Student: The target is a bacterial DUF2914 domain-containing protein: MCEGIKDHRPRDEAIVFSIRLGSIYCFTDFEPVPDKTNIYHRWFIRDKLRTERKLPVKPARWSTFSKIRLLKGDKGPWRVEITDQQGIIFQTLRFSVTD

The starting antibody Fv, numbered sequentially along its heavy (HC) and light (LC) chains, is: VH: QVQLVQSGAEVKKPGASVKVSCKASGYTFTNDYIHWVRQAPGQGLEWMGYIAPFSGDTNYHQNFKDRVTMTRDTSISTAYMELSRLRSDDTAVYYCARQGKQAPGGKIFEPWGQGTTVTVSS VL: DIVMSQSPSSLSASVGDRVTITCKSSQSLYRSLYGRNLLAWYQQKPGKSPKLLIYWASTRLSGVPDRFSGSGSGTDFTLTISSLQPEDFATYYCQQYASLTTFGQGTKLEIK

Modelled complex:
């Protein structure tokens, strides 16, 4: 499971998932949300965008998530970029998938 | 090295259309949004819109919404901007620009294409 | 659209001078979802495309000399060049990217 850090706390722990999990979730919690808008979860495997999930967020606080199904050959470095509607990144979550 | 290389200068008559290309190299084209910005002679920069090359989704500035179409061909790493019903005040240099990687963190437009001069004259 | 106003429109200065260019927005550029002020500065030389210098109001792009610095928050922002070099004579633009994007009208920095 992958989570965003909204308050900009340092995150220096390595996150590793087994490919046998079959799926990985990314949860993000937003506060404050001043106006209704959309954000994106952009999932990358080995620095290539795999999928882009458009997620609405609403005032005053909003939690949302997206999921990626792990395919054969999906071992290696991953990241999820958390972006606004214009694709501007305000956080990147990194993890690895192994046996 | 990351590059955006644009098509050559165009001369058009009022009422025509122009389609400018922007070929990307040095990075994975579908990873990053492409923006289009124009600059009339002696004037500042005017944002026109963007395309997300992965999905093809676009967002256009209100001033161009009914005349601009942004597309891409992912097989050749190329973005396109088409502006129709040209007027003399559309004479400008048209730039594409990458909404870049987070590697130095949060960059907006880097790099830019070299620009394409479009002249609209009767 | 968020309106961006730059001042001055033009500026004459000598090599070695410290110069300051200001940019004001009609609305706050701070966005709590990002925890940042969503403002950038660009340099453009005649006949060339713009080059990004600074983003998030104060973060220098890798490779941009230390003499360039950005400051400010909310609606008031400043680009400072601490000791002008010959290659710094150009037009400078601020850009907001908090609500779509718009640019300031530019500040032309000329050799005195």
């Amino acid at each position: 499971m992958c989570e965003g850090i909204k308050d900009h706390r340092p995150r220096d722990e390595a996150i590793v998932f087994s490919i046998r999990l079959g799926s990985i979730y990314c949860f993000t919690d937003f506060e404050p949300v001043p106006d209704k808008t959309n954000i994106y979860h952009r999932w990358f495997i080995r620095d290539k965008l795999r999928t882009e999930r458009k997620l609405p967020v609403k005032p005053a606080r909003w939690s949302t998530f997206s999921k990626i199904r792990l395919l054969k050959g999906d071992k290696g470095p991953w990241r999820v970029e958390i972006t606004d509607q214009q694709g501007i990144i305000f956080q990147t979550l990194r993890f690895s998938v192994t046996d | 090295q990351v590059q955006l290389v644009q098509s050559g200068a165009e001369v058009k008559k009022p009422g025509a259309s122009v389609k400018v290309s922007c070929k990307a190299s040095g990075y994975t084209f579908t990873n990053d949004y492409i923006h289009w910005v124009r600059q009339a002679p002696g004037q500042g920069l005017e944002w026109m819109g963007y395309i997300a090359p992965f999905s093809g989704d676009t967002n256009y500035h209100q001033n161009f919404k009914d005349r601009v179409t942004m597309t891409r061909d992912t097989s050749i790493s190329t973005a396109y901007m088409e502006l129709s019903r040209l007027r003399s005040d559309d004479t400008a240099v048209y730039y594409c620009a990458r909404q870049g990687k987070q590697a130095p963190g949060g960059k907006i437009f880097e790099p830019w294409g070299q620009g394409t001069t479009v002249t609209v004259s009767s | 659209d968020i309106v961006m106003s730059q001042s001055p429109s033009s500026l004459s200065a000598s090599v070695g001078d410290r110069v300051t260019i200001t940019c004001k927005s009609s609305q706050s550029l701070y966005r709590s979802l990002y925890g940042r002020n969503l403002l950038a500065w660009y340099q453009q030389k005649p006949g060339k495309s713009p080059k990004l210098l600074i983003y998030w109001a104060s973060t220098r792009l890798s490779g941009v000399p230390d003499r360039f610095s950005g400051s400010g928050s909310g609606t008031d922002f400043t680009l400072t060049i601490s000791s002008l070099q010959p290659e710094d004579f150009a037009t400078y633009y601020c850009q907001q990217y908090a609500s779509l994007t718009t640019f300031g009208q530019g500040t032309k920095l000329e050799i005195k």

All structures and binding effects here come from computed models of the complex, not from measurements.

In the first round, which binds more tightly, the starting design or the HC F54E variant?

Tutor: The starting design, by a large predicted margin. Phe54, in CDR-H2, lies against the target strand from Leu49 through Glu52. With glutamate, no reliable binding pose emerges. Losing the ring and bringing a negative charge near target Glu52 probably both hurt.

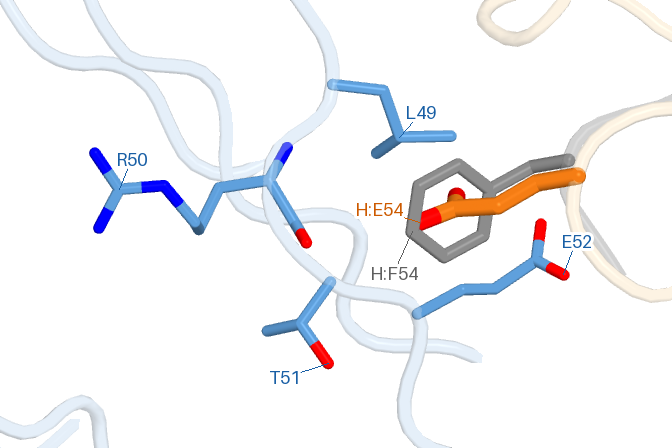
HC F54E laid onto the earlier pose, with the old side chain gray, the new one orange and target Leu49 to Glu52 blue. Dashes in these pictures mark polar contacts in a single prediction; the description keeps to bonds found in a majority of the models.

Student: How does LC L100G alter the interaction?

Tutor: Predicted binding is about the same, so the start remains the current lead. Leu100, in CDR-L3, rests against target Gln86 and hydrogen-bonds to it through its own backbone. Glycine only grazes Gln86, and LC Tyr97 loses touch with target Ile88, so these contacts seem dispensable.

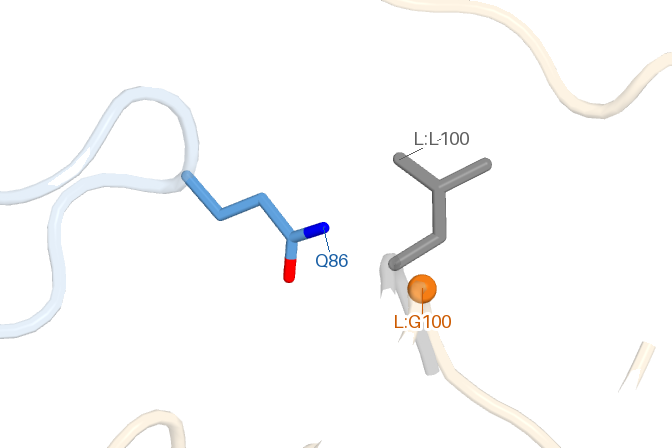
LC L100G beside target Gln86.

Student: Would you expect HC K101N to loosen the hold?

Tutor: No, it tightens the predicted hold greatly and becomes the current lead. Lys101, in CDR-H3, has no stable partner, whereas asparagine hydrogen-bonds to the backbone of target Gly87 and sits against Ile89. HC Pro104 also meets target Phe90, though LC Tyr97 leaves target Ile88. A short, neutral amide seems to fit this loop better than a long, charged side chain.

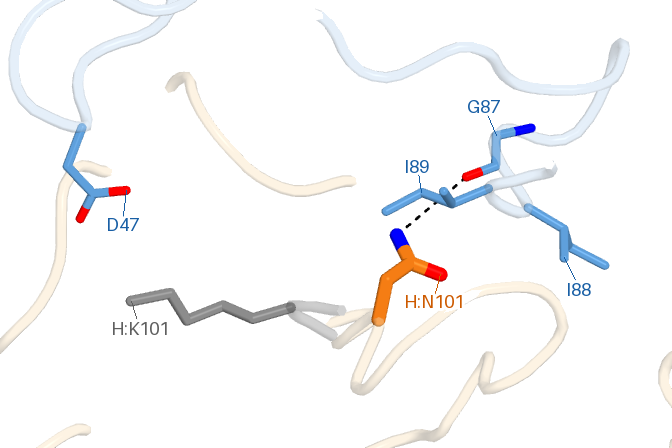
HC K101N with target Asp47, Gly87, Ile88 and Ile89.

Student: Compare HC G105Q with the current lead. Which binds more tightly?

Tutor: The current lead is predicted to, by far. Gly105, in CDR-H3, hydrogen-bonds to target Ile89, backbone to backbone. Glutamine touches Ile89 but loses that bond, and HC Pro104 comes off target Phe90. Glycine's small size and flexibility may be what lets the backbones meet.

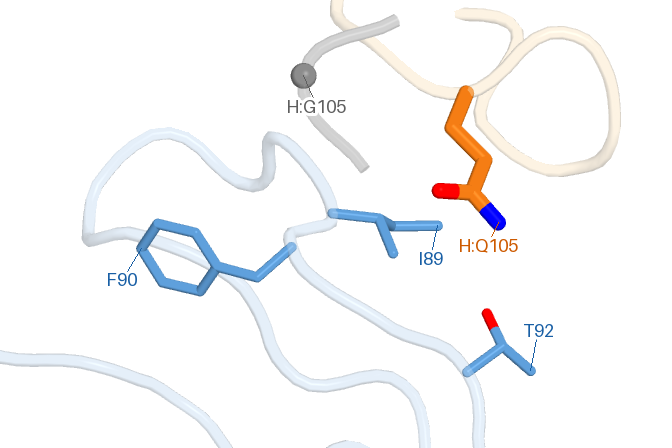
HC G105Q near target Ile89, Phe90 and Thr92, with the old binder laid onto the new pose.

Student: What does HC A52N do to the interaction?

Tutor: It enhances the modelled interaction and joins HC K101N in the current lead. Ala52, in CDR-H2, makes no consistent contact. Asparagine reaches target Glu52 and hydrogen-bonds to it, which plausibly explains the gain, since an amide is a good donor to a carboxylate.

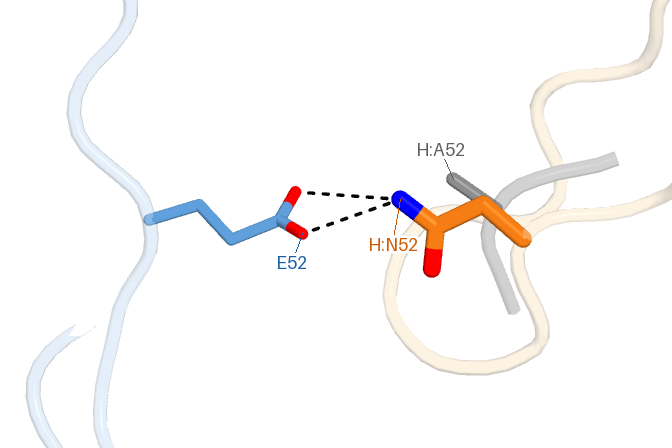
HC A52N beside target Glu52.

Student: Should HC F54M loosen the binder's grip?

Tutor: Yes, the computed grip is far looser. Methionine keeps the contact with target Leu49 but not those with Arg50, Thr51 and Glu52. Hydrophobicity alone appears insufficient, as a flexible chain covers less of this strand than a flat ring does.

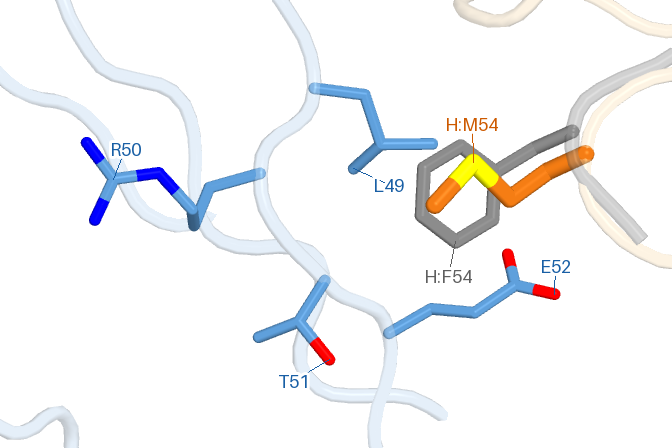
HC F54M against target Leu49 to Glu52.

Student: Which holds the target better, HC N31S or the current lead?

Tutor: The current lead, by a wide margin in the predictions. Asn31, in CDR-H1, hydrogen-bonds to the backbone of target Asp47 and Leu49. Serine retains the backbone bond to target Arg42 and the packing against Phe44, but seems too short for the amide's bonds. HC Phe54 also loses target Arg50, while HC Tyr50 gains contact with target Gln86.

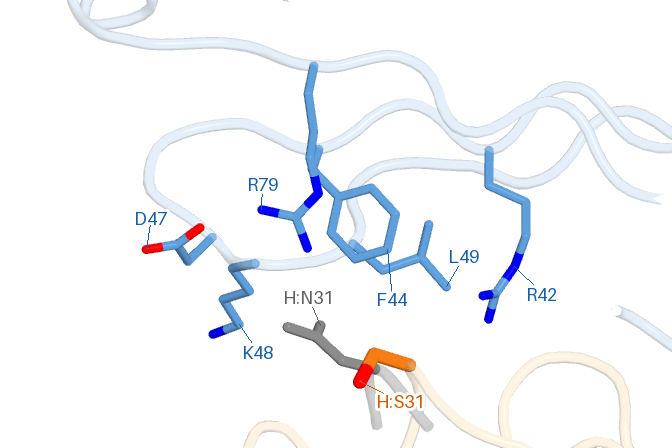
HC N31S among target Arg42, Phe44, Asp47 and Leu49.

Student: How does HC Y33P affect binding?

Tutor: Predicted binding is greatly diminished. Tyr33, in CDR-H1, leans on target Gln86 and Gly87, while proline finds no lasting contact. Proline also lacks a backbone NH and may distort the binder's loop. A new bond from LC Tyr34 to the backbone of target Ile88 does not compensate.

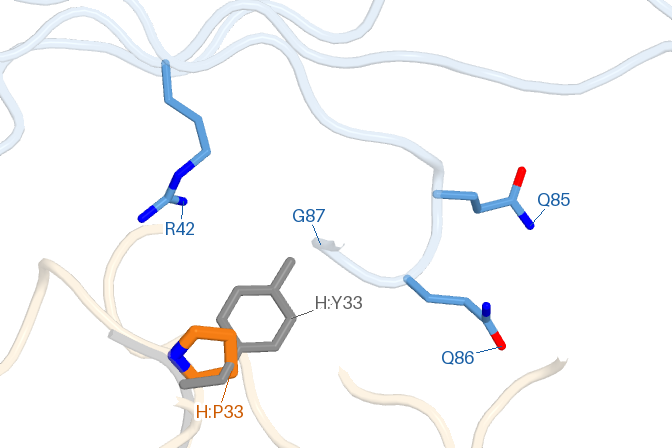
HC Y33P with target Arg42, Gln85, Gln86 and Gly87.

Student: Would LC Y34T weaken the hold?

Tutor: No, the modelled hold tightens, and the edit is carried forward. Tyr34, in CDR-L1, hydrogen-bonds to target Asp84 and lies against it, Ile88, Ile89 and Phe90. Threonine keeps only Phe90. Around target Gln86, HC Tyr50 gains packing and LC Tyr97 a backbone hydrogen bond, while LC Leu100 loses its packing. The smaller residue may let the binder settle better there, but the contacts do not clearly explain the gain.

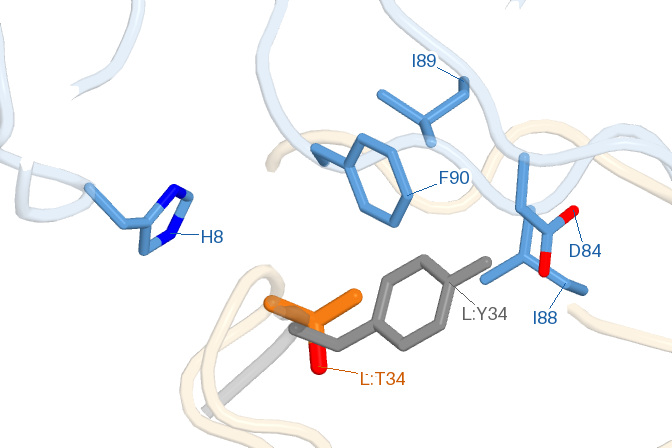
LC Y34T with target Asp84, Ile88, Ile89 and Phe90.

Student: Between HC N52D and the current lead, which is the tighter binder?

Tutor: The current lead is expected to be far tighter. Asn52 hydrogen-bonds to target Glu52, whereas the aspartate variant cannot be placed with confidence. Aspartate has nearly the same shape, so the likely cause is a negative charge replacing a donor beside another carboxylate.

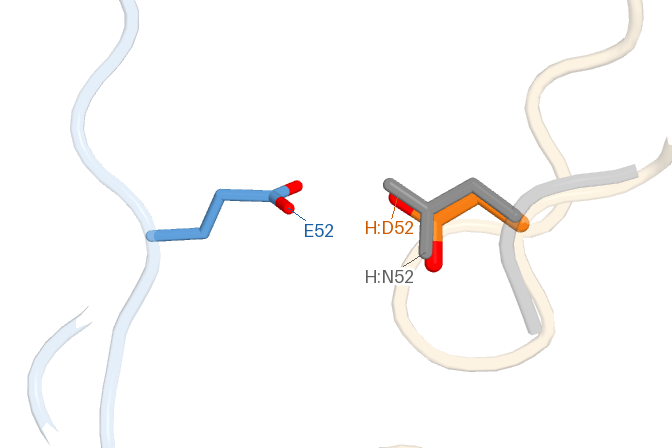
HC N52D laid onto the earlier pose, beside target Glu52.

Student: How does LC L33I change the interaction?

Tutor: It leaves the predicted interaction about as strong, so leucine stays. Leu33, in CDR-L1, touches target Phe90, and its backbone bonds to target His8. Isoleucine keeps Phe90 and trades that bond for contact with target Phe30. Hydrogen bonds also appear from HC Tyr33 to the backbone of target Gln85 and from HC Asn101 to target Glu81, without net benefit.

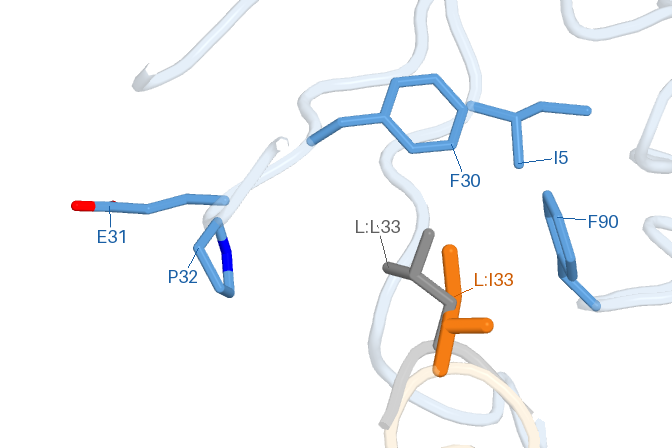
LC L33I near target Ile5, Phe30 and Phe90.

Student: Do you expect HC Q99E to loosen the hold?

Tutor: Yes, the predicted hold loosens sharply. Gln99, in CDR-H3, hydrogen-bonds to the backbone of target Gln86 and Gly87. With glutamate, the binder adopts a different pose, forming salt bridges to target Lys67 and Arg69. Glutamate cannot donate to backbone carbonyls, which may be why the original pose is abandoned.

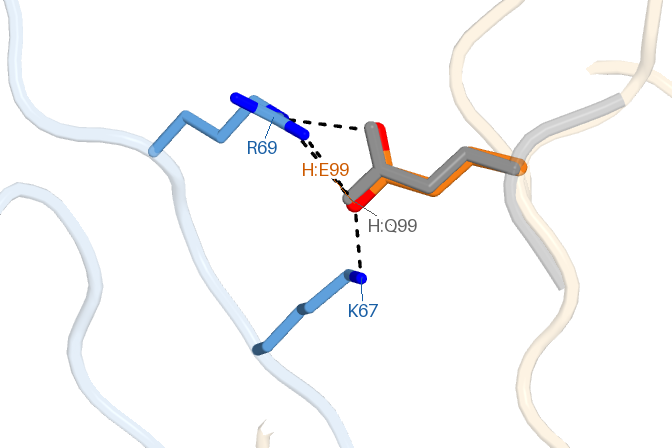
HC Q99E with target Lys67 and Arg69, the old binder laid onto the new pose.

Student: With LC Y34T now in place, which binds more tightly, HC N31S or the current lead?

Tutor: The current lead again, with a clear predicted advantage, though a smaller one than before. Serine keeps only its backbone bond to target Arg42, losing Phe44 and the bonds to Asp47 and Leu49. Those bonds vanish in both backgrounds, which suggests they matter.

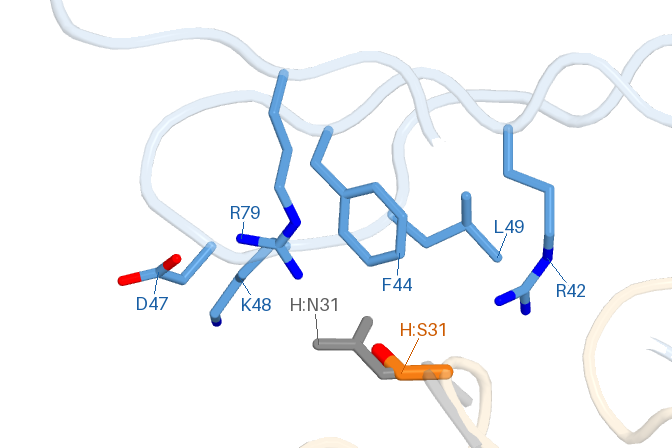
HC N31S in the LC Y34T background, with target Arg42, Phe44, Asp47 and Leu49.

Student: What effect does HC F54K have on the interaction?

Tutor: The computed interaction is much diminished. Lysine touches target Leu49 and bonds to its backbone, but gives up Arg50 through Glu52, probably the decisive loss. New contacts from HC Lys107 to target Gln86 and from LC Leu38 to target Ile88 do not offset it.

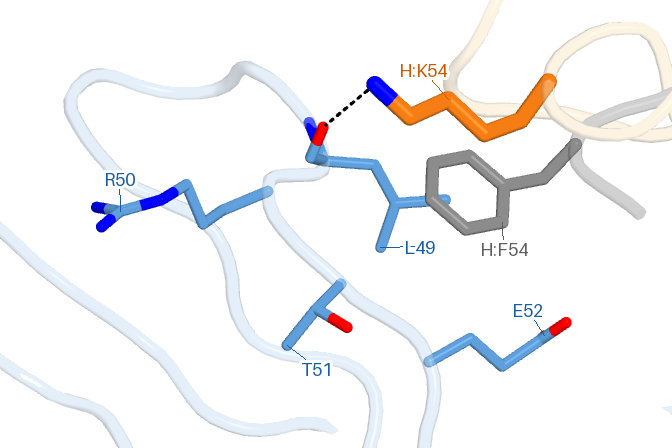
HC F54K beside target Leu49 to Glu52.

Student: Would HC F54L slacken the grip?

Tutor: Yes, the modelled grip is far weaker. Leucine still reaches target Leu49, Thr51 and Glu52, missing only Arg50. So large a penalty suggests that touching most of the same residues cannot replace the ring's broad, flat surface.

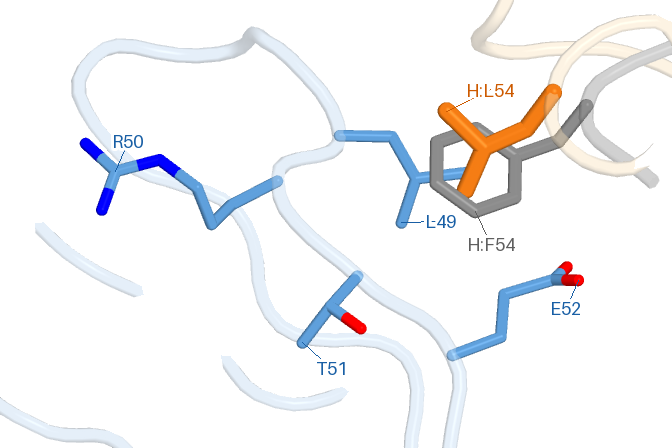
HC F54L along target Leu49 to Glu52.

Student: Set HC N31L against the current lead. Which binds better?

Tutor: The predictions strongly favor the current lead. Leucine preserves the backbone bond to target Arg42 and lies against Phe44 and Leu49, but its side chain cannot hydrogen-bond to Asp47 or Leu49. HC Phe54 also loses target Arg50. HC Tyr33 gains a bond to the backbone of target Gln85, and HC Asp57 a salt bridge to target Lys54, without rescuing it. Since leucine is close to asparagine in size, the amide itself probably matters.

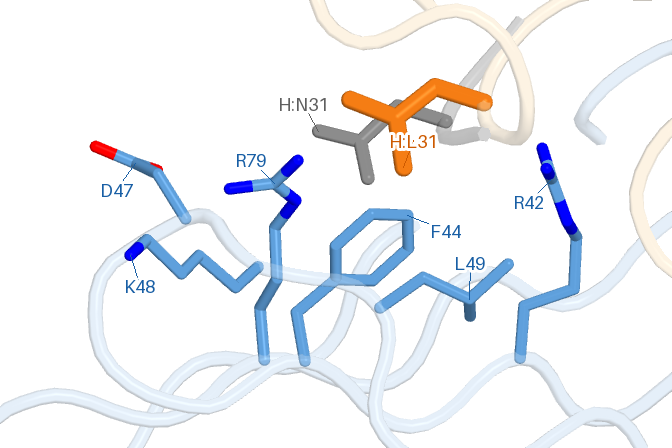
HC N31L among target Arg42, Phe44, Asp47 and Leu49.

Student: Which design ranks best overall?

Tutor: The one carrying HC A52N/K101N and LC Y34T. It is predicted to bind far better than the start, and its interface is modelled with confidence.

Its sequence is: VH: QVQLVQSGAEVKKPGASVKVSCKASGYTFTNDYIHWVRQAPGQGLEWMGYINPFSGDTNYHQNFKDRVTMTRDTSISTAYMELSRLRSDDTAVYYCARQGNQAPGGKIFEPWGQGTTVTVSS VL: DIVMSQSPSSLSASVGDRVTITCKSSQSLYRSLTGRNLLAWYQQKPGKSPKLLIYWASTRLSGVPDRFSGSGSGTDFTLTISSLQPEDFATYYCQQYASLTTFGQGTKLEIK

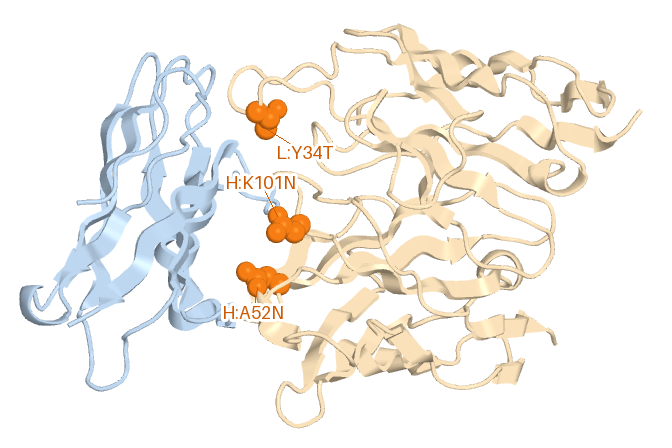
The whole final complex, with the target pale blue, the binder pale orange and the side chains that differ from the start as orange spheres.

Student: What does this target want from a binder?

Tutor: The predictions favor aromatic rings at HC Phe54, covering the target strand from Leu49 to Glu52, and at HC Tyr33, against target Gln86 and Gly87. They also favor neutral amides. HC Asn31 bonds to the target backbone at Asp47 and Leu49, HC Gln99 does so at Gln86 and Gly87, and HC Asn52 pairs with target Glu52. HC Asn101 rests against target Ile89, though its bond to Gly87 is absent from the final model.

Glycine is preferred over glutamine at HC 105, and threonine over tyrosine at LC 34, beside target Phe90. LC 33 and LC 100 tolerate the edits tried. The predictions argue against acidic residues at HC 52, 54 and 99, proline at HC 33, serine or leucine at HC 31, and giving up the ring at HC 54, even for another hydrophobic side chain.